Edits to a minibinder against a ribosomal-protein-alanine N-acetyltransferase

The target was a ribosomal-protein-alanine N-acetyltransferase from Bacteroidota, or possibly one domain of it.

Target sequence: MSLFTEIQTKRLRLRKLTHSDWEAISFLRSDPDVNKFVKRASAETQEKALAFIDKISQAIETNNSLYWVITEQGQNQMIGSICLWNFSEDRKKAEVGYDLHPNSQGKGIMNEALKAIINFGFNSINLKSIEAYTQKNNTASIKLLERNGFKLLIGKQDADNLENAVYALRQP

Starting binder sequence: DAALRSLERLMRAVHAAERFYRKYGGPPERTRNQKRQLKRLMGPEAEALYAQDPREFFRRFDEAAARRRAELAR

Here is the predicted structure of the unmutated complex.
Amino acid sequence: MSLFTEIQTKRLRLRKLTHSDWEAISFLRSDPDVNKFVKRASAETQEKALAFIDKISQAIETNNSLYWVITEQGQNQMIGSICLWNFSEDRKKAEVGYDLHPNSQGKGIMNEALKAIINFGFNSINLKSIEAYTQKNNTASIKLLERNGFKLLIGKQDADNLENAVYALRQP
Amino acid sequence: DAALRSLERLMRAVHAAERFYRKYGGPPERTRNQKRQLKRLMGPEAEALYAQDPREFFRRFDEAAARRRAELAR
Repeated sequence: MSLFTEIQTKRLRLRKLTHSDWEAISFLRSDPDVNKFVKRASAETQEKALAFIDKISQAIETNNSLYWVITEQGQNQMIGSICLWNFSEDRKKAEVGYDLHPNSQGKGIMNEALKAIINFGFNSINLKSIEAYTQKNNTASIKLLERNGFKLLIGKQDADNLENAVYALRQP
Repeated sequence: DAALRSLERLMRAVHAAERFYRKYGGPPERTRNQKRQLKRLMGPEAEALYAQDPREFFRRFDEAAARRRAELAR
């Protein structure tokens, strides 16, 4: 049974991904500015975007990922995403990932979403720690992480991308 | 019991990857933790096999998972 649940915040609705989100997915996974600091497969065609949605939906159904579409309250338009994935075998550690449409940046939206996901991770699915991989020069992401109490893990490297640093937040 | 649950989650993930492969012609990426589990279950060449010959990967995975499941049920 899937652990996914919709989350409401003051301004945001964190909802399940649907096939209607394919255009937003295509933009977010293909736009060069959004993807400036992340290595991931692009989805510049409808076919690629729908395939991504199917992959994520299967990962949610099998409890191998939790993926939220970020919308503003009262709006259905996807403006970004936030996920918990890459769960450890004992399910006490997961990785957080996120992106946000450029037109929605600078408004505290991701800070609000991240706080909600941290609370969900520690209190609803009993994580002990959350990790974030981000490029060392991604100043905005690093500031967001540090604002929320994440600390750089000195001595941990991303073997798949040496430009990444690893940040972690432990359950208080 | 925790090891059996972990194996069963991995089996569901790999079977979903096989369905994805049949639908789209290429296997989906795996997480770092899945890669680690598959390497432990199937050996160091698992990732290369997955990329180069997914049909053979899925066949060998089913064999390895069945053996491991039997071990854990004893």

All structures and effects on binding described here were computed rather than measured, and they may be mistaken.

The first variant carried F20Y, in the binder's first helix, where Phe20 lay against the target's Ala51 and Lys55. The modelled interface improved, and this became the running best. Tyr20 touched the same residues, so the contacts did not explain the gain, although a ring with a hydroxyl may suit this partly polar surface.

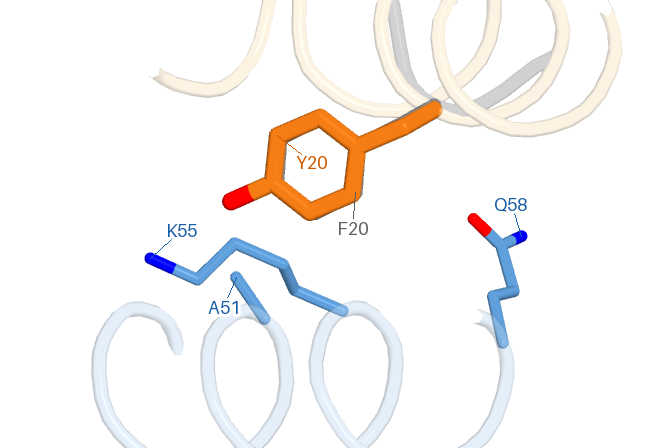
F20Y, with the old side chain in gray, the new one in orange, and target residues Ala51, Lys55 and Gln58 in blue. The close-ups each come from a single predicted structure, whose polar contacts are dashed; some don't hold up in repeat predictions, and the text doesn't count them.

G26M put a methionine in the loop after the first helix, where the binder's Gly26 had no consistent contact with the target. Predicted affinity was about the same, and the edit was not kept. Met26 found no lasting partner either.

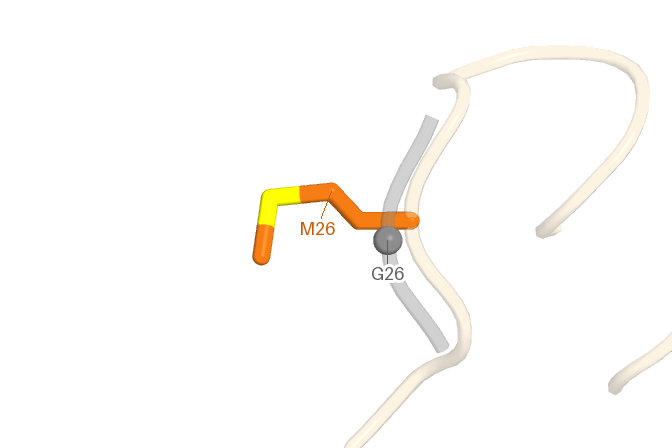
G26M, with no target residue near enough to be drawn.

E29D shortened the binder's Glu29, a loop residue that had paired with target Lys55 in the starting design but had no stable partner in the running best. By the model, this variant was far less likely to bind. It could not be placed reliably on the target. Glutamate's longer reach may have mattered, but the contacts gave no clear reason.

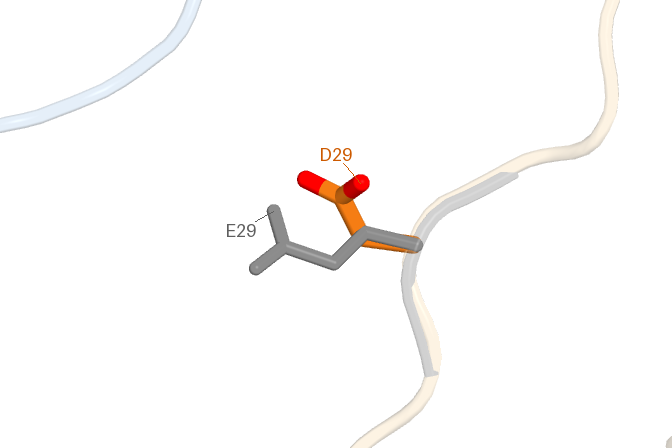
E29D superimposed on the earlier design's pose, with no target residue close enough to show.

N33Y changed a residue in the binder's second helix. Asn33 hydrogen-bonded to target Asn86 and to the backbone of both Asn86 and Phe87, and rested against Phe87. The modelled interface deteriorated sharply, leaving no dependable binding pose. A small amide can donate and accept hydrogen bonds along a strand, and a bulky tyrosine probably could not reproduce that fit.

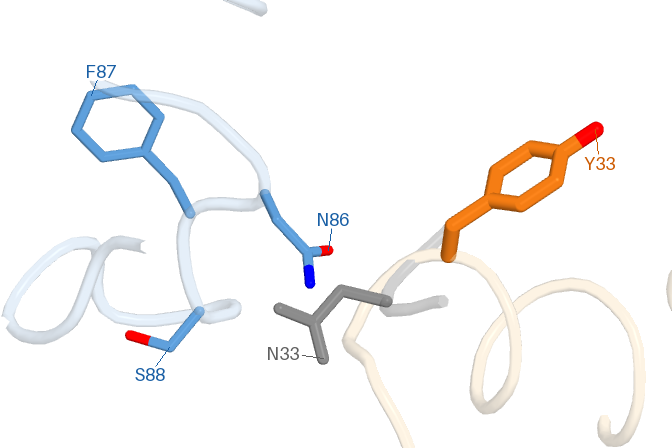
N33Y beside target residues Asn86, Phe87 and Ser88.

Next door, R32V replaced the binder's Arg32, which formed salt bridges with the target's Glu95 and Asp158 and leaned on its Tyr133. Predicted affinity was far lower, and the model did not settle on a complex. Valine has neither the charge nor the length that this acidic patch seemed to call for.

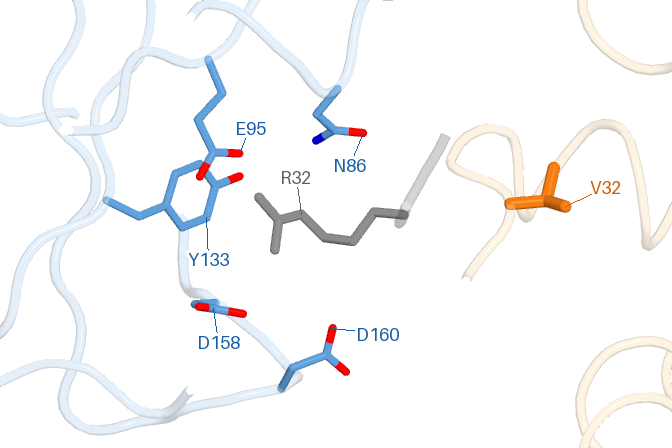
R32V overlaid on the earlier design's pose, with target residues Asn86, Glu95, Tyr133, Asp158 and Asp160.

K23R exchanged one positive residue for another in the binder's loop, where Lys23 made a salt bridge with target Asp54. The edit was expected to hurt. Arg23 made the same salt bridge, so the contacts left the loss unexplained.

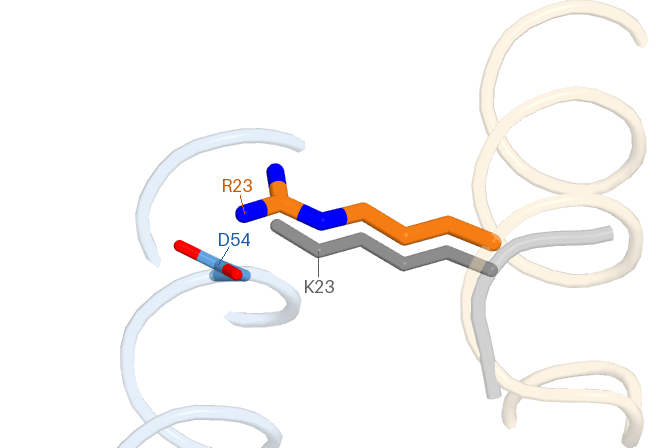
K23R and the target's Asp54.

Y24V altered the following loop residue, Tyr24, which sat against the target's Ala51 and Asp54 and hydrogen-bonded to the latter. The model rated the variant much less likely to bind and gave it no reliable position. A short, branched side chain probably could not cover this stretch of target helix as the ring had, and it offered no hydrogen bond.

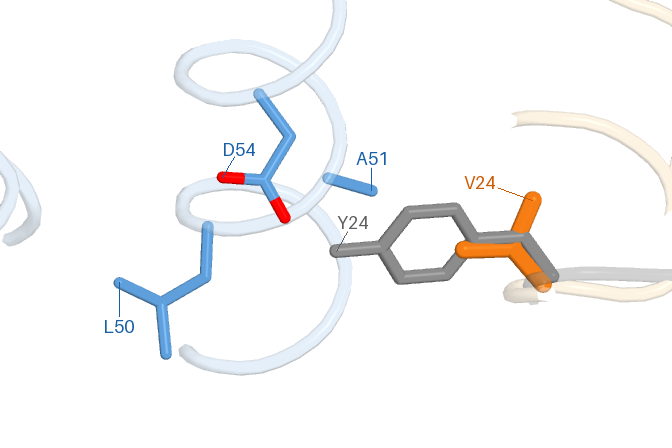
Y24V placed on the earlier design's pose, with target residues Leu50, Ala51 and Asp54.

R36E reversed a charge in the binder's second helix, where Arg36 made no persistent contact with the target. Predicted affinity was higher, and the running best now carried F20Y/R36E. Glu36 had no regular target partner either, so the effect was presumably indirect. Lying about a turn from the binder's own Arg32 and Arg40, it may have steadied a strongly positive helix.

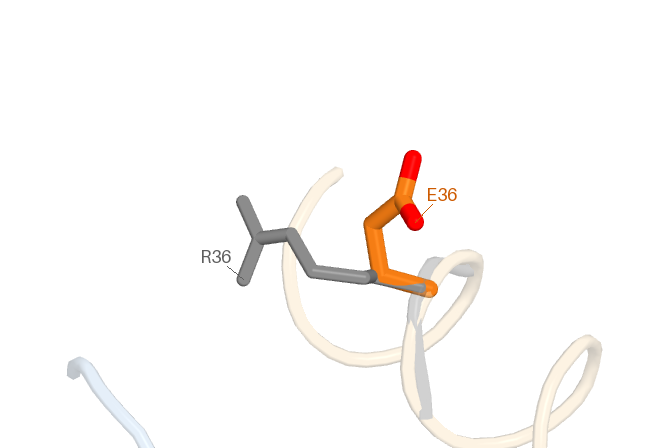
R36E, with no target residue within drawing distance.

Q37V/E71A combined edits in the binder's second and fourth helices. Gln37 touched and hydrogen-bonded to target Glu89, while Glu71 had no sustained target contact. Predicted affinity hardly moved, and neither edit was carried forward. Val37 still lay against Glu89 without the hydrogen bond, and the binder's Ser6 and Arg9 also lost their hydrogen bonds to that residue. Those bonds seemed dispensable, unless the edits offset each other.

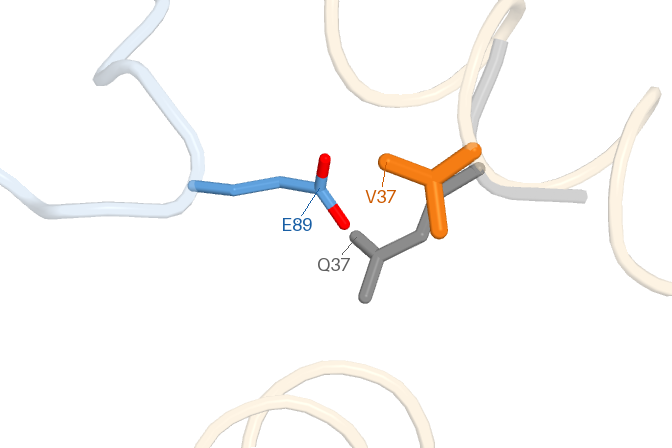
Q37V next to the target's Glu89.

A13L/Y20A enlarged one side chain and trimmed another in the binder's first helix. Ala13 only grazed target Asn64, whereas Tyr20 rested on target Ala51 and Lys55. The modelled interface deteriorated severely, and no convincing arrangement emerged. Removing the ring may have cost packing, or leucine may have crowded the target; the pair did not separate these possibilities.

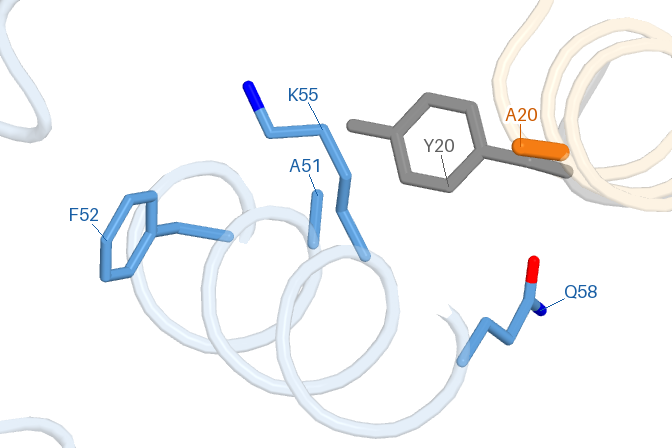
Y20A with target residues Ala51, Phe52, Lys55 and Gln58.

Y24H returned to the binder's Tyr24, with its packing against target Ala51 and Asp54 and its hydrogen bond to Asp54. By the model, binding was about as likely as before, and the running best stood. His24 preserved all these contacts, while the binder's Tyr20 gained contact with Asp54 and a hydrogen bond to the Ala51 backbone. A flat, polar ring apparently supplied what valine could not.

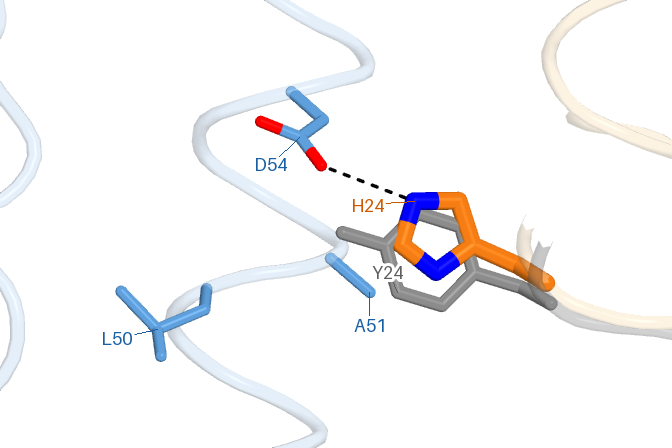
Y24H with target residues Leu50, Ala51 and Asp54.

S6Y/N33S changed the binder's Ser6, which hydrogen-bonded from the first helix to target Glu89, and its Asn33, which bonded to the target strand at Asn86 and Phe87. Together they were expected to hurt greatly, and the binder's placement became uncertain. Serine may have been too short for asparagine's hydrogen bonds, in keeping with the sensitivity seen in N33Y, but Tyr6 could also have contributed.

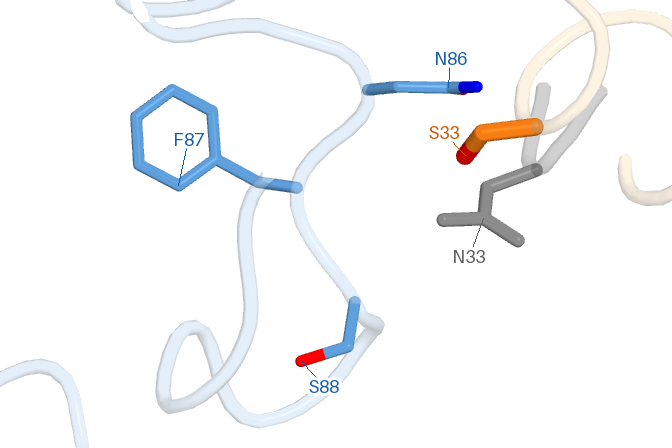
N33S beside the target's Asn86, Phe87 and Ser88.

Y24K put a positive charge in place of the binder's Tyr24, whose ring met target Ala51 and Asp54. Predicted affinity fell steeply, with no trustworthy pose. Lysine could in principle have paired with Asp54, but the valine, histidine and lysine results together suggested that this position needed a ring more than a complementary charge.

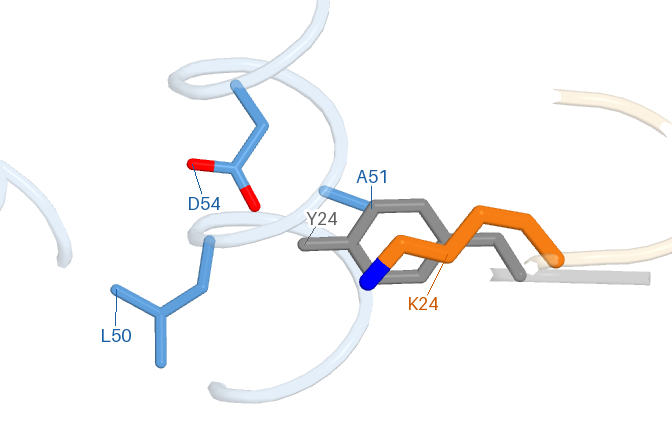
Y24K near the target's Leu50, Ala51 and Asp54.

P28W introduced a large aromatic residue into the binder's loop, where Pro28 nestled against target Lys55. The modelled interface deteriorated greatly. Despite its size, Trp28 made no consistent contact with the target. Proline restricts the backbone, so the edit may have disturbed the loop's shape as well as its packing.

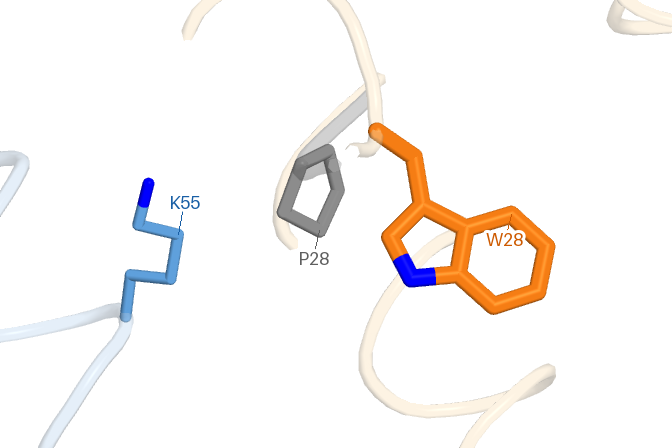
P28W and the target's Lys55.

At the end of that loop, T31I replaced the binder's Thr31, which touched target Trp85 and Asn86 and hydrogen-bonded to Asn86. The variant was far less likely to bind, according to the model, which found no clear way to seat it. Isoleucine keeps threonine's branching but adds bulk and lacks the hydroxyl, and either difference could have spoiled the fit against the strand.

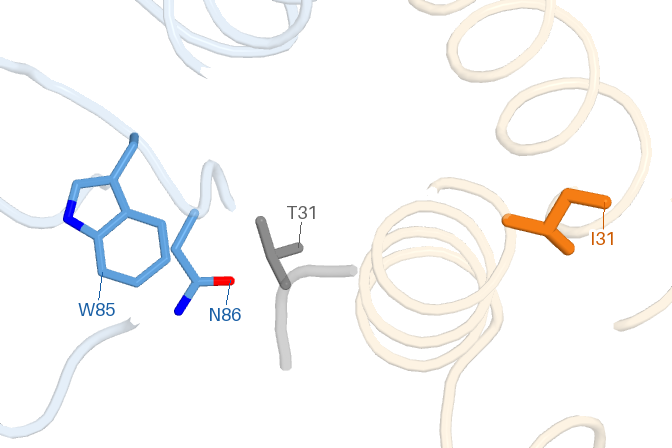
T31I superimposed on the earlier design's pose, with target residues Trp85 and Asn86.

A16Y enlarged Ala16, which faced from the binder's first helix onto target Gln58. Predicted affinity was much lower, and the complex was no longer well defined. The two helices probably approached too closely here to admit a tyrosine ring.

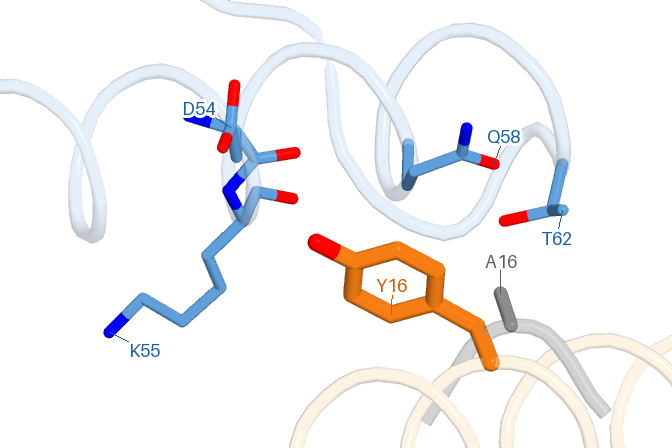
A16Y with target residues Asp54, Lys55, Gln58 and Thr62.

S6G/R40T changed two binder residues that met target Glu89: Ser6 through a hydrogen bond and Arg40, in the second helix, through a salt bridge. The pair was expected to hurt badly. Neither new residue held a target contact, and the binder's Gln37 also came away from Glu89. Losing the salt bridge was a plausible cause, though glycine might equally have loosened the first helix.

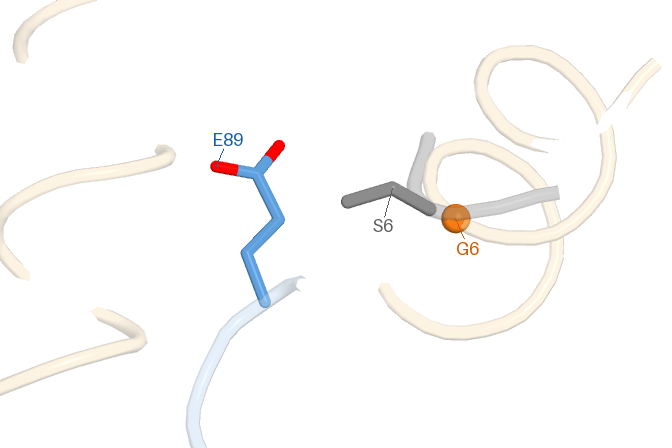
S6G near the target's Glu89.

K23P/G26M made two edits in the binder's loop, where Lys23 paired with target Asp54 and Gly26 had no regular partner. The modelled interface improved greatly, and this became the running best. Pro23 made no lasting target contact, but Met26 now lay against target Lys48 and Ala51. The binder's Tyr20 traded contact with Ala51 for Asp54, its Arg9 gained packing and a backbone hydrogen bond with target Asn64, and its Ser6 and Arg9 lost their hydrogen bonds to target Glu89. Since G26M alone had earlier made little difference, proline may have reshaped the loop and brought methionine to the surface, although K23P was never tried alone.

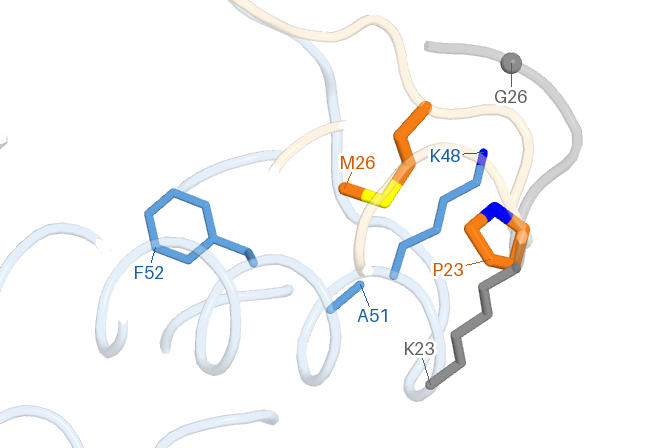
K23P/G26M, with the old binder overlaid on the new pose and target residues Lys48, Ala51 and Phe52.

The best design overall carried F20Y/K23P/G26M/R36E. Its interface was modelled with confidence, and its predicted affinity was far higher than that of the starting design.

Final binder sequence: DAALRSLERLMRAVHAAERYYRPYGMPPERTRNQKEQLKRLMGPEAEALYAQDPREFFRRFDEAAARRRAELAR

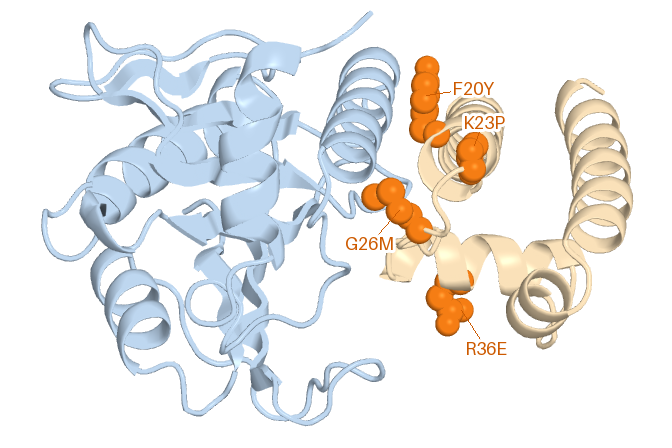
The whole final complex, with the target in pale blue, the binder in pale orange and side chains that differ from the start as orange spheres.

Taken together, the predictions favored a precise polar fit along the target's strand from Trp85 to Phe87, supplied by the binder's Thr31 and Asn33. Between them they favored a long, positive side chain, Arg32, reaching target Glu95 and Asp158. The binder's Arg40 kept its salt bridge with target Glu89, though its contribution was never isolated, while the hydrogen bonds to Glu89 appeared expendable.

Against the target helix from Glu47 to Thr62, the predictions favored a small residue at binder position 16, tyrosine over phenylalanine at 20, a ring such as tyrosine or histidine at 24, and Met26 together with Pro23. They also favored keeping the binder's Pro28 and Glu29, the latter finally pairing with target Arg29, and using glutamate over arginine at binder position 36. The things to avoid in the binder, by the model, were large rings at 16, 28 or 33, valine or lysine at 24, branched hydrophobic residues at 31 or 32, and even the conservative edits K23R and E29D.